# Sequential Redesign of an Antibody Fv Against the Head Decoration Protein

## The starting design and how it sits

The target is the head decoration protein, one of a family that studs the outside of phage capsids. The binder is an antibody Fv with a heavy chain (HC) and a light chain (LC), each numbered sequentially from its own first residue. All structures here are computed models, and whether a change helps or harms binding is likewise a computational prediction that no experiment has confirmed.

Target sequence: MSMQEKFETTMDNLFAASQIMPVVNDSMTIKKSQGVLKRGALLDKDGNLCTVDSGKTTISEVYAVLAEDVDTASADKSAPVYLTGEFNEDALSFKTENSAAIADFKPSARKVGIFFKKSI

Starting design: VH: QVQLQQSGADLVRPGASVKLSCTASGFPVIFNLMHWVKQRPEQGLEWIGRIFALKDVTKYAPKFQDKATLTADTSSNTAYLQLSSLTSEDTAVYYCGRGSKLDSWGQGTTLTVSS VL: DIVMTQSQKLMSTSVGDRVSITCKASQIVNKRVAWYQQKPGQSPKPLIYLASKRFTGVPDRFTGSGSGTDFTLTINNVQSDDLADYFCLQTHFLLRTFGAGTKLELK

The predicted pose of the binder on its target:
Amino acid sequence: MSMQEKFETTMDNLFAASQIMPVVNDSMTIKKSQGVLKRGALLDKDGNLCTVDSGKTTISEVYAVLAEDVDTASADKSAPVYLTGEFNEDALSFKTENSAAIADFKPSARKVGIFFKKSI
Amino acid sequence: QVQLQQSGADLVRPGASVKLSCTASGFPVIFNLMHWVKQRPEQGLEWIGRIFALKDVTKYAPKFQDKATLTADTSSNTAYLQLSSLTSEDTAVYYCGRGSKLDSWGQGTTLTVSS
Amino acid sequence: DIVMTQSQKLMSTSVGDRVSITCKASQIVNKRVAWYQQKPGQSPKPLIYLASKRFTGVPDRFTGSGSGTDFTLTINNVQSDDLADYFCLQTHFLLRTFGAGTKLELK
């Protein structure tokens, strides 16, 4: 790698300023009928955008962070994801129904090497 | 230096099982995707599957779902490929590889299943 | 399953030539294609990832291009050390699939 590619690909706000643990990526199937999902979307192991139910008795377990925007309107899509890493909370997304907040997803994310950091 | 050292060549009978090893140095297996790839003597590379020990998740190509079992021993920094019910079609060179882009490869293990 | 087709099984060339090896995916794989070089008795060696980016240590006479379904590895100023088999790989889908390979030999 003799170019400044890595510098330019990290100009967005998704990654926290420093990474203690290696960022591991892979591909996964993102389920259809979720519209356009943005880079930074929190995904469960089945490729669904993370959510909570009424009363927060069922909370999606975070599996991955979406690495690229993907349009799922008409079909399941394969897309790159981050399986581990340290991410700015402000750049993460999830279903906001039922008063979901980023704090709801922190416990499961930590178990699988996904850490939420506050940006400065 | 990143290195993947694979177990030596093996000659086995049809119907048996075999367990091939891939020991990593320069990085921890637990924090990396570890892949296995089959290459038959003529040519052709076939992805068998990959393991991510941190998440305890293994994914297989459908063709190998009932043939291969991937495991890892994080204390010895070693990934394993177990092949069962061996036939002559399993005679091949088997490679381990690291990362989503297979950026490092082991030297290969030649498996011969006697006719 | 995604099929990666390398229609050229064998290519003959001369030192100093420019050679292009093609790879076609049966479905859109965006830019998630890698290329590998393999010499007899050796493991594959990484050349290109994300269609066009060189792995560390790969000479700049190796270039990659393409997006979607059509991909090309170009070797400028072929050297005798470049005589090998070349394989494409798609990583857009979890189920990785390789092309069948293209052997490059001297005339």

In the model, the Fv covers target strand residues V24 to S27 and S78 to T84, with nearby loops and helix ends. On HC, F31 and L33 in CDR-H1 pack on target M21 and on V24 and D26. In CDR-H2, R50 forms a salt bridge with D26, F52 packs on V24, L83 and T84, and K55 hydrogen-bonds to the backbone of Y63, L83 and V112. S100 in CDR-H3 hydrogen-bonds to N25. On LC, R32 in CDR-L1 pairs with E68. In CDR-L3, R96 pairs with D26, F93 packs on S78, and the backbones of T91 and H92 bond to the strand residue S27. Each round below tests one or more replacements on the best design so far.

## LC R32Y

The first replacement exchanges a charged side chain for an aromatic one in CDR-L1. R32 forms a salt bridge with target E68 and packs on P80. The change is predicted to leave binding about the same, and the starting design stays in place. Y32 hydrogen-bonds to E68 and still packs on P80, while the backbone of LC L94 gains a bond to S27. Tyrosine probably compensates for the lost charge by keeping a polar link to E68.

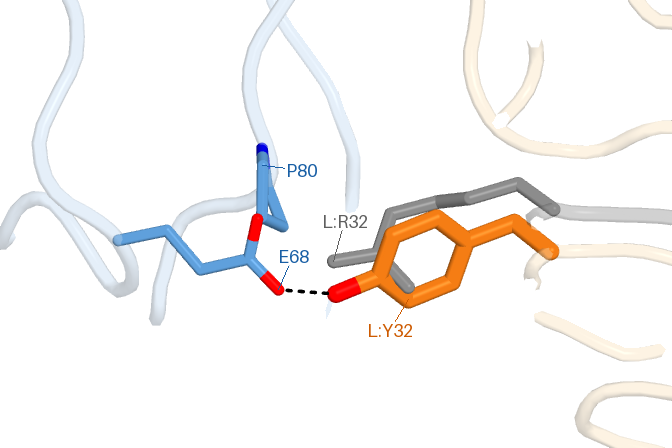
LC R32Y beside target E68 and P80, with the old side chain in gray, the new one in orange and the target's residues in blue. These views use one predicted model apiece and draw its polar contacts as dashes; the text goes by what most predictions agree on, which may be fewer bonds.

## LC L50F, T56V and R96E

This round makes three LC replacements. In CDR-L2, L50 only grazes target E5 and T56 has no lasting contact; in CDR-L3, R96 holds its salt bridge with D26. Together they are predicted to weaken binding greatly, so the starting design is kept. The variant has no reliable modelled pose, so its new contacts cannot be read. The likeliest problem is R96E, which sets a negative charge where a positive one faced D26, but the round does not separate the three.

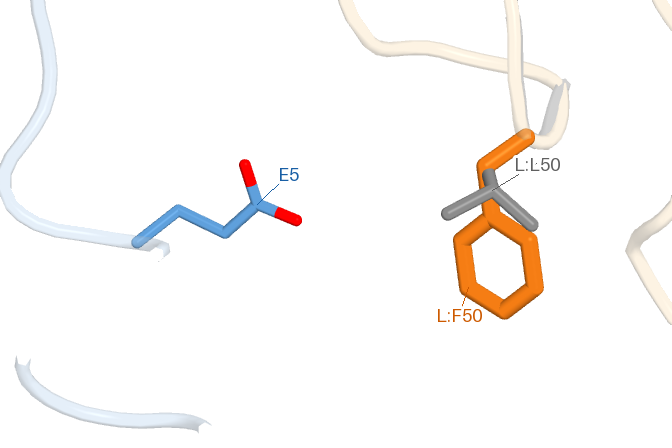
LC L50F near target E5, with the variant laid onto the earlier design's pose.

## LC F93L and R96D

Both replacements fall in CDR-L3. F93 packs on target S78, and R96 pairs with D26. The pair is predicted to weaken binding by a large margin, and the starting design remains the best so far. Again the model does not settle on a dependable pose. Aspartate at 96 would probably repel D26, though the smaller, non-aromatic L93 may also contribute.

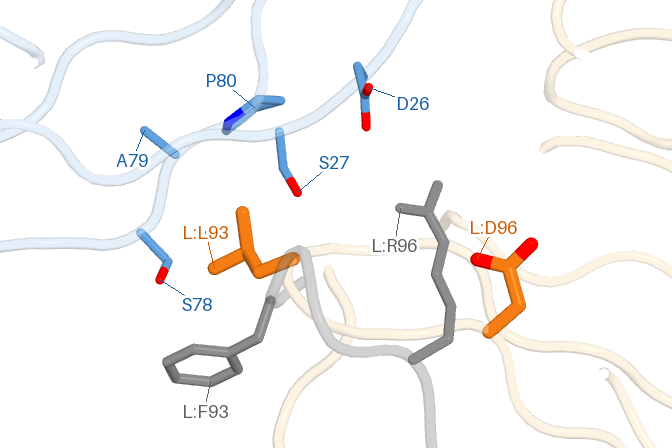
LC F93L and R96D near target D26, S27, S78, A79 and P80.

## LC L94I

L94, also in CDR-L3, lightly touches target D26 and S27. Isoleucine in its place is predicted to make little difference to binding, and the starting design is retained. I94 makes the same light contacts and adds a similar one to S78. The two side chains are alike in size and greasiness, which probably explains the small effect.

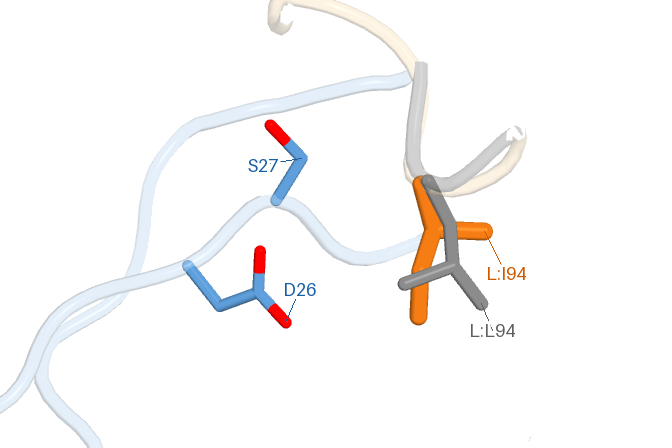
LC L94I near target D26 and S27.

## HC L54Y, HC S100F and LC R54Y

Here three replacements introduce aromatic residues. HC L54 in CDR-H2 makes slight contact with target M21, T84 and V112. HC S100 in CDR-H3 hydrogen-bonds to N25 and packs on it. LC R54 in CDR-L2 has no steady contact. The combination is predicted to strengthen binding, and it becomes the best design so far. HC Y54 now packs on M21, T84 and G113, F100 packs on E5, N25 and D26, and HC F31 adds P22. LC Y54 still has no steady contact. The larger aromatic surfaces on HC probably fill space better, but the gain belongs to the set as a whole.

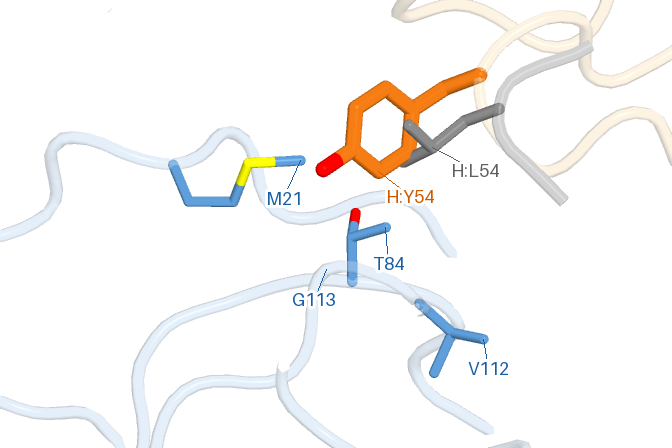
HC L54Y near target M21, T84, V112 and G113.

## LC R32Y and L94I

Two replacements seen earlier now come together on the new background. R32 packs on target F7 and P80 and pairs with E68; L94 skims D26, S27 and S78. As a pair they are predicted to strengthen binding, and the design carrying both moves forward. Y32 hydrogen-bonds to E68 and packs on E68 and P80, while I94 lightly touches D26 and S27. Each alone was roughly neutral on the starting design, and these modest contact changes do not clearly explain the gain.

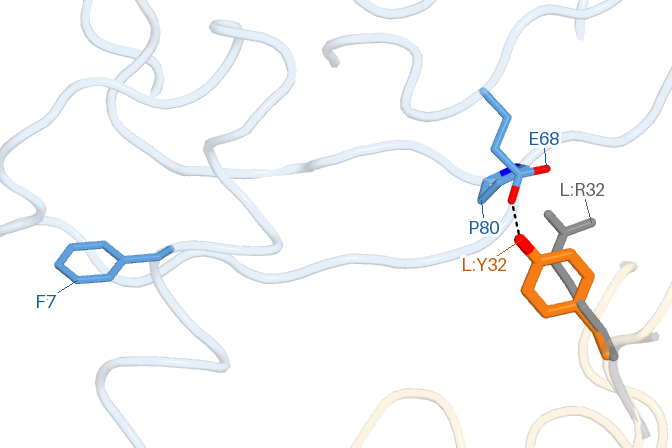
LC R32Y near target F7, E68 and P80.

## HC K55H

K55 in CDR-H2 hydrogen-bonds to the backbone of target Y63 and L83 and packs on Y63, L83 and V112. Replacing it with histidine is predicted to strengthen binding, and since this is the only change, the gain can be assigned to it. The new design is carried forward. H55 hydrogen-bonds to the backbone of L83 and V112 and packs on both, but gives up Y63. The contact list gets no longer, so it does not explain the improvement; a shorter side chain that still bonds to the backbone appears sufficient.

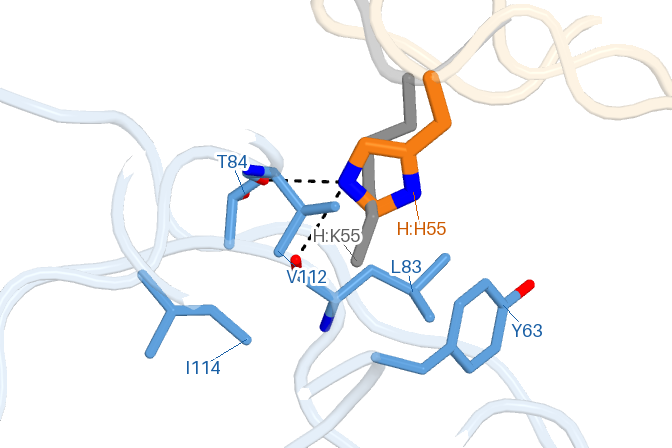
HC K55H near target Y63, L83, T84, V112 and I114.

## HC F100S and LC I94L

This round returns two positions to their starting residues. HC F100 packs on target N25 and D26, and LC I94 grazes D26, S27 and S78. Together the replacements are predicted to weaken binding sharply, and the best design so far is unchanged. S100 only brushes N25, while L94 keeps light contact with D26 and S27. The loss of a large nonpolar side chain at HC 100 is the likelier cause, though the two changes are not separated here.

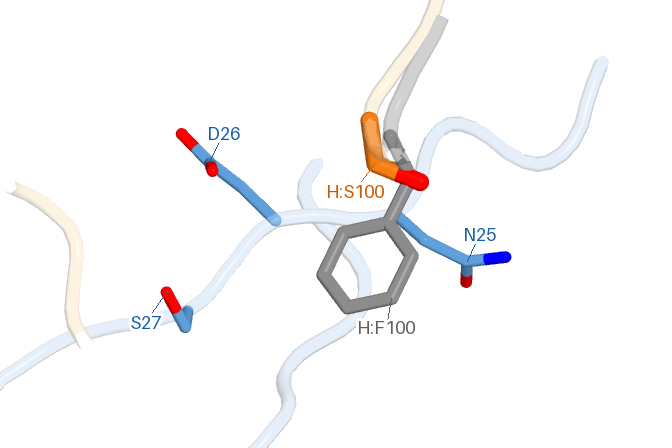
HC F100S near target N25, D26 and S27.

## HC F100L

The same CDR-H3 position is now tested alone. F100 packs on target N25 and D26, and leucine keeps the site nonpolar but removes the ring. This single replacement is predicted to weaken binding greatly, so F100 stays. L100 still packs on N25 and D26, but the modelled pose shifts and HC Y54 no longer packs on M21. Nonpolar character alone therefore seems insufficient; the size or aromaticity of phenylalanine probably matters too.

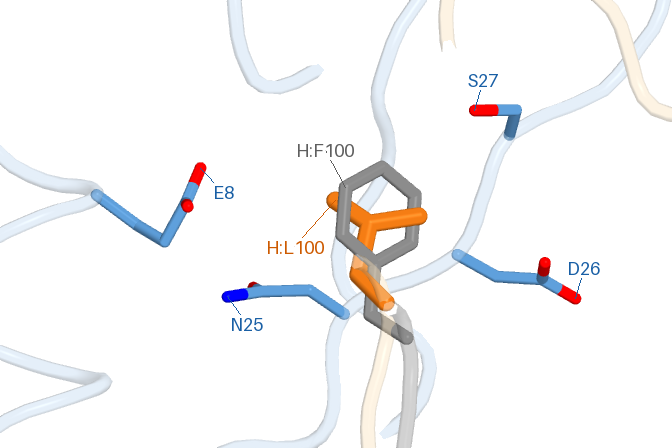
HC F100L near target E8, N25, D26 and S27.

## HC R50D, LC N30I and LC T91N

HC R50 in CDR-H2 forms a salt bridge with target D26. LC N30 in CDR-L1 has no steady contact, and the backbone of LC T91 in CDR-L3 bonds to S27. The three replacements are predicted to weaken binding by a wide margin, and none is kept. D50 now sits near D26 with the same negative charge, the probable main fault, even though HC K59 gains a salt bridge with D26. N91 keeps the backbone bond and I30 still touches nothing steadily, while HC L33 loses V24 and LC Y32 no longer packs on E68.

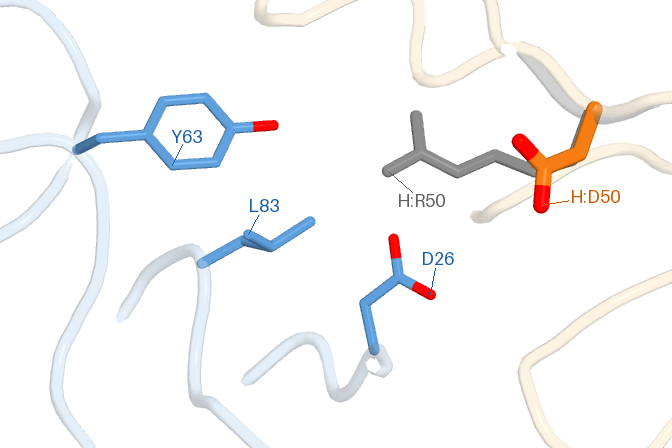
HC R50D near target D26, Y63 and L83.

## HC L33F, HC R50F and LC K53G

HC L33 in CDR-H1 packs on target V24 and D26, HC R50 pairs with D26, and LC K53 in CDR-L2 lightly touches E8. Their joint replacement is predicted to weaken binding severely, leaving the best design so far as it was. No trustworthy pose emerges. Phenylalanine at HC 50 cannot form a salt bridge with D26, a likely part of the loss, but the shares of F33 and G53 remain unknown.

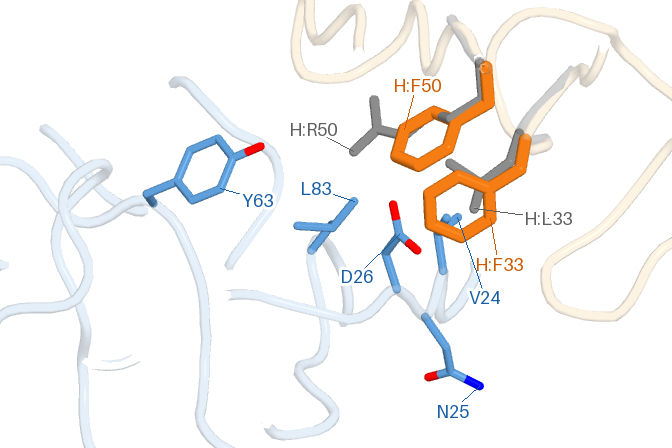
HC L33F and R50F near target V24, N25, D26, Y63 and L83, with the variant laid onto the earlier design's pose.

## HC Y54R and LC Y32F

HC Y54 packs on target M21, T84 and G113. LC Y32 hydrogen-bonds to E68 and packs on E68 and P80. Changing both is predicted to weaken binding greatly, and both tyrosines stay. R54 makes only light contacts, spread over M21, T84, R110, K111, V112 and G113, and its positive charge probably sits poorly near R110 and K111. F32 keeps P80 but loses E68. Either change could contribute.

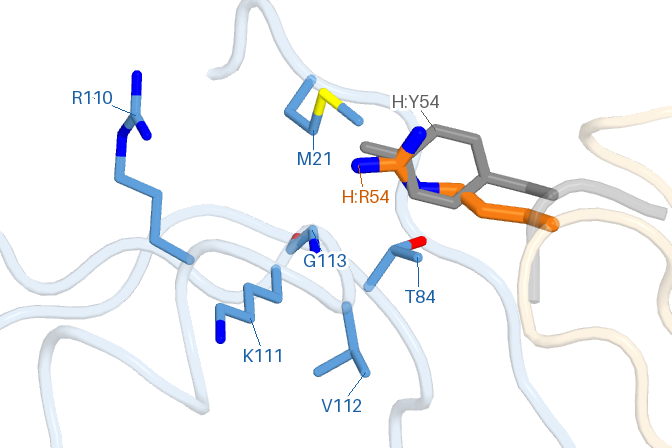
HC Y54R near target M21, T84, R110, K111, V112 and G113.

## HC Y54I, LC Y32P and LC R96G

Three established contacts change at once: HC Y54 on target M21, T84 and G113, LC Y32 on E68 and P80, and the salt bridge from LC R96 to D26. The result is predicted to be much weaker binding, and the replacements are dropped. The variant has no confidently modelled placement. Glycine at 96 removes the charge that pairs with D26, a plausible contributor, but the round cannot rank the three.

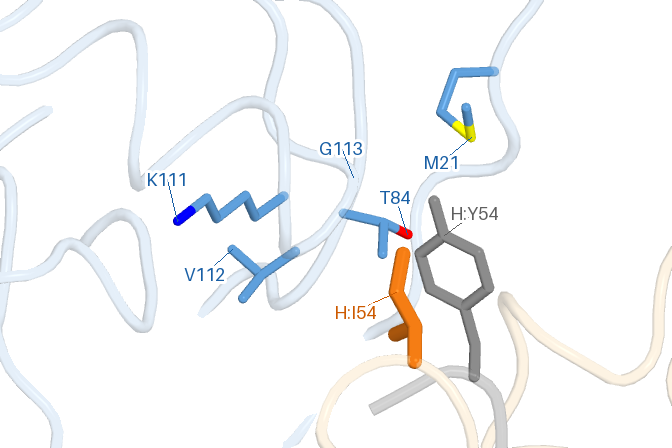
HC Y54I near target M21, T84, K111, V112 and G113.

## HC L33F and F100Y

L33 packs on target V24 and D26, and F100 packs on N25 and D26. The two replacements together are predicted to weaken binding strongly, and the earlier residues are kept. The modelled pose is again unreliable. The bulkier F33 may crowd its site, and tyrosine adds a polar group at 100, but the contacts cannot show which matters.

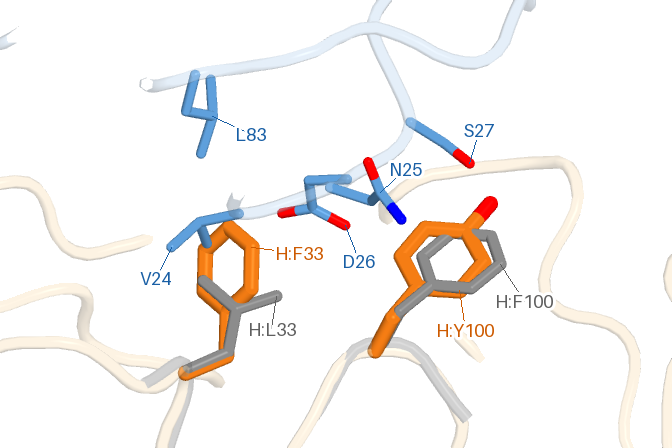
HC F100Y and L33F near target V24, N25, D26, S27 and L83, with the variant laid onto the earlier design's pose.

## The final design

The overall best is the design reached with HC K55H. Relative to the start it carries HC L54Y, K55H and S100F, and LC R32Y, R54Y and L94I. It is predicted to bind far more strongly than the starting design, through a confidently modelled interface.

Final design: VH: QVQLQQSGADLVRPGASVKLSCTASGFPVIFNLMHWVKQRPEQGLEWIGRIFAYHDVTKYAPKFQDKATLTADTSSNTAYLQLSSLTSEDTAVYYCGRGFKLDSWGQGTTLTVSS VL: DIVMTQSQKLMSTSVGDRVSITCKASQIVNKYVAWYQQKPGQSPKPLIYLASKYFTGVPDRFTGSGSGTDFTLTINNVQSDDLADYFCLQTHFILRTFGAGTKLELK

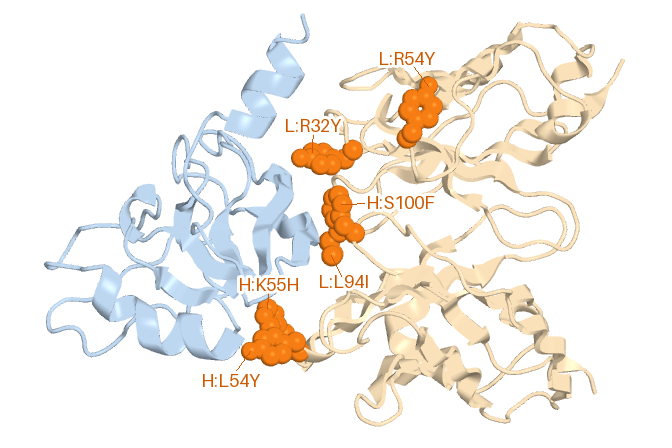
The whole final complex, with the target in pale blue, the binder in pale orange and the side chains that differ from the start as orange spheres.

## What this target wants from a binder

The predictions favor positive charge around target D26, supplied by HC R50 and LC R96. Every tested loss or reversal of either charge came with much weaker predicted binding, though always alongside other changes. At HC 100 they favor phenylalanine over N25 and D26: leucine fails alone, serine fails in a pair, and tyrosine is tested only beside L33F.

At HC 54, tyrosine over M21, T84 and G113 looks better than arginine or isoleucine, though no round isolates it. HC 55 suits a side chain that can hydrogen-bond to the target backbone, with histidine preferred to lysine. HC L33 is best left alone, since both rounds with phenylalanine there fail in company.

On LC, position 32 favors a residue that can reach E68 by hydrogen bond or salt bridge while packing on P80; phenylalanine and proline appear only in losing combinations. Position 94 tolerates leucine or isoleucine, and the backbone bonds from T91 and H92 to S27 are worth preserving. Above all, the predictions advise against negative charge facing D26 and against trimming the aromatic residue at HC 100.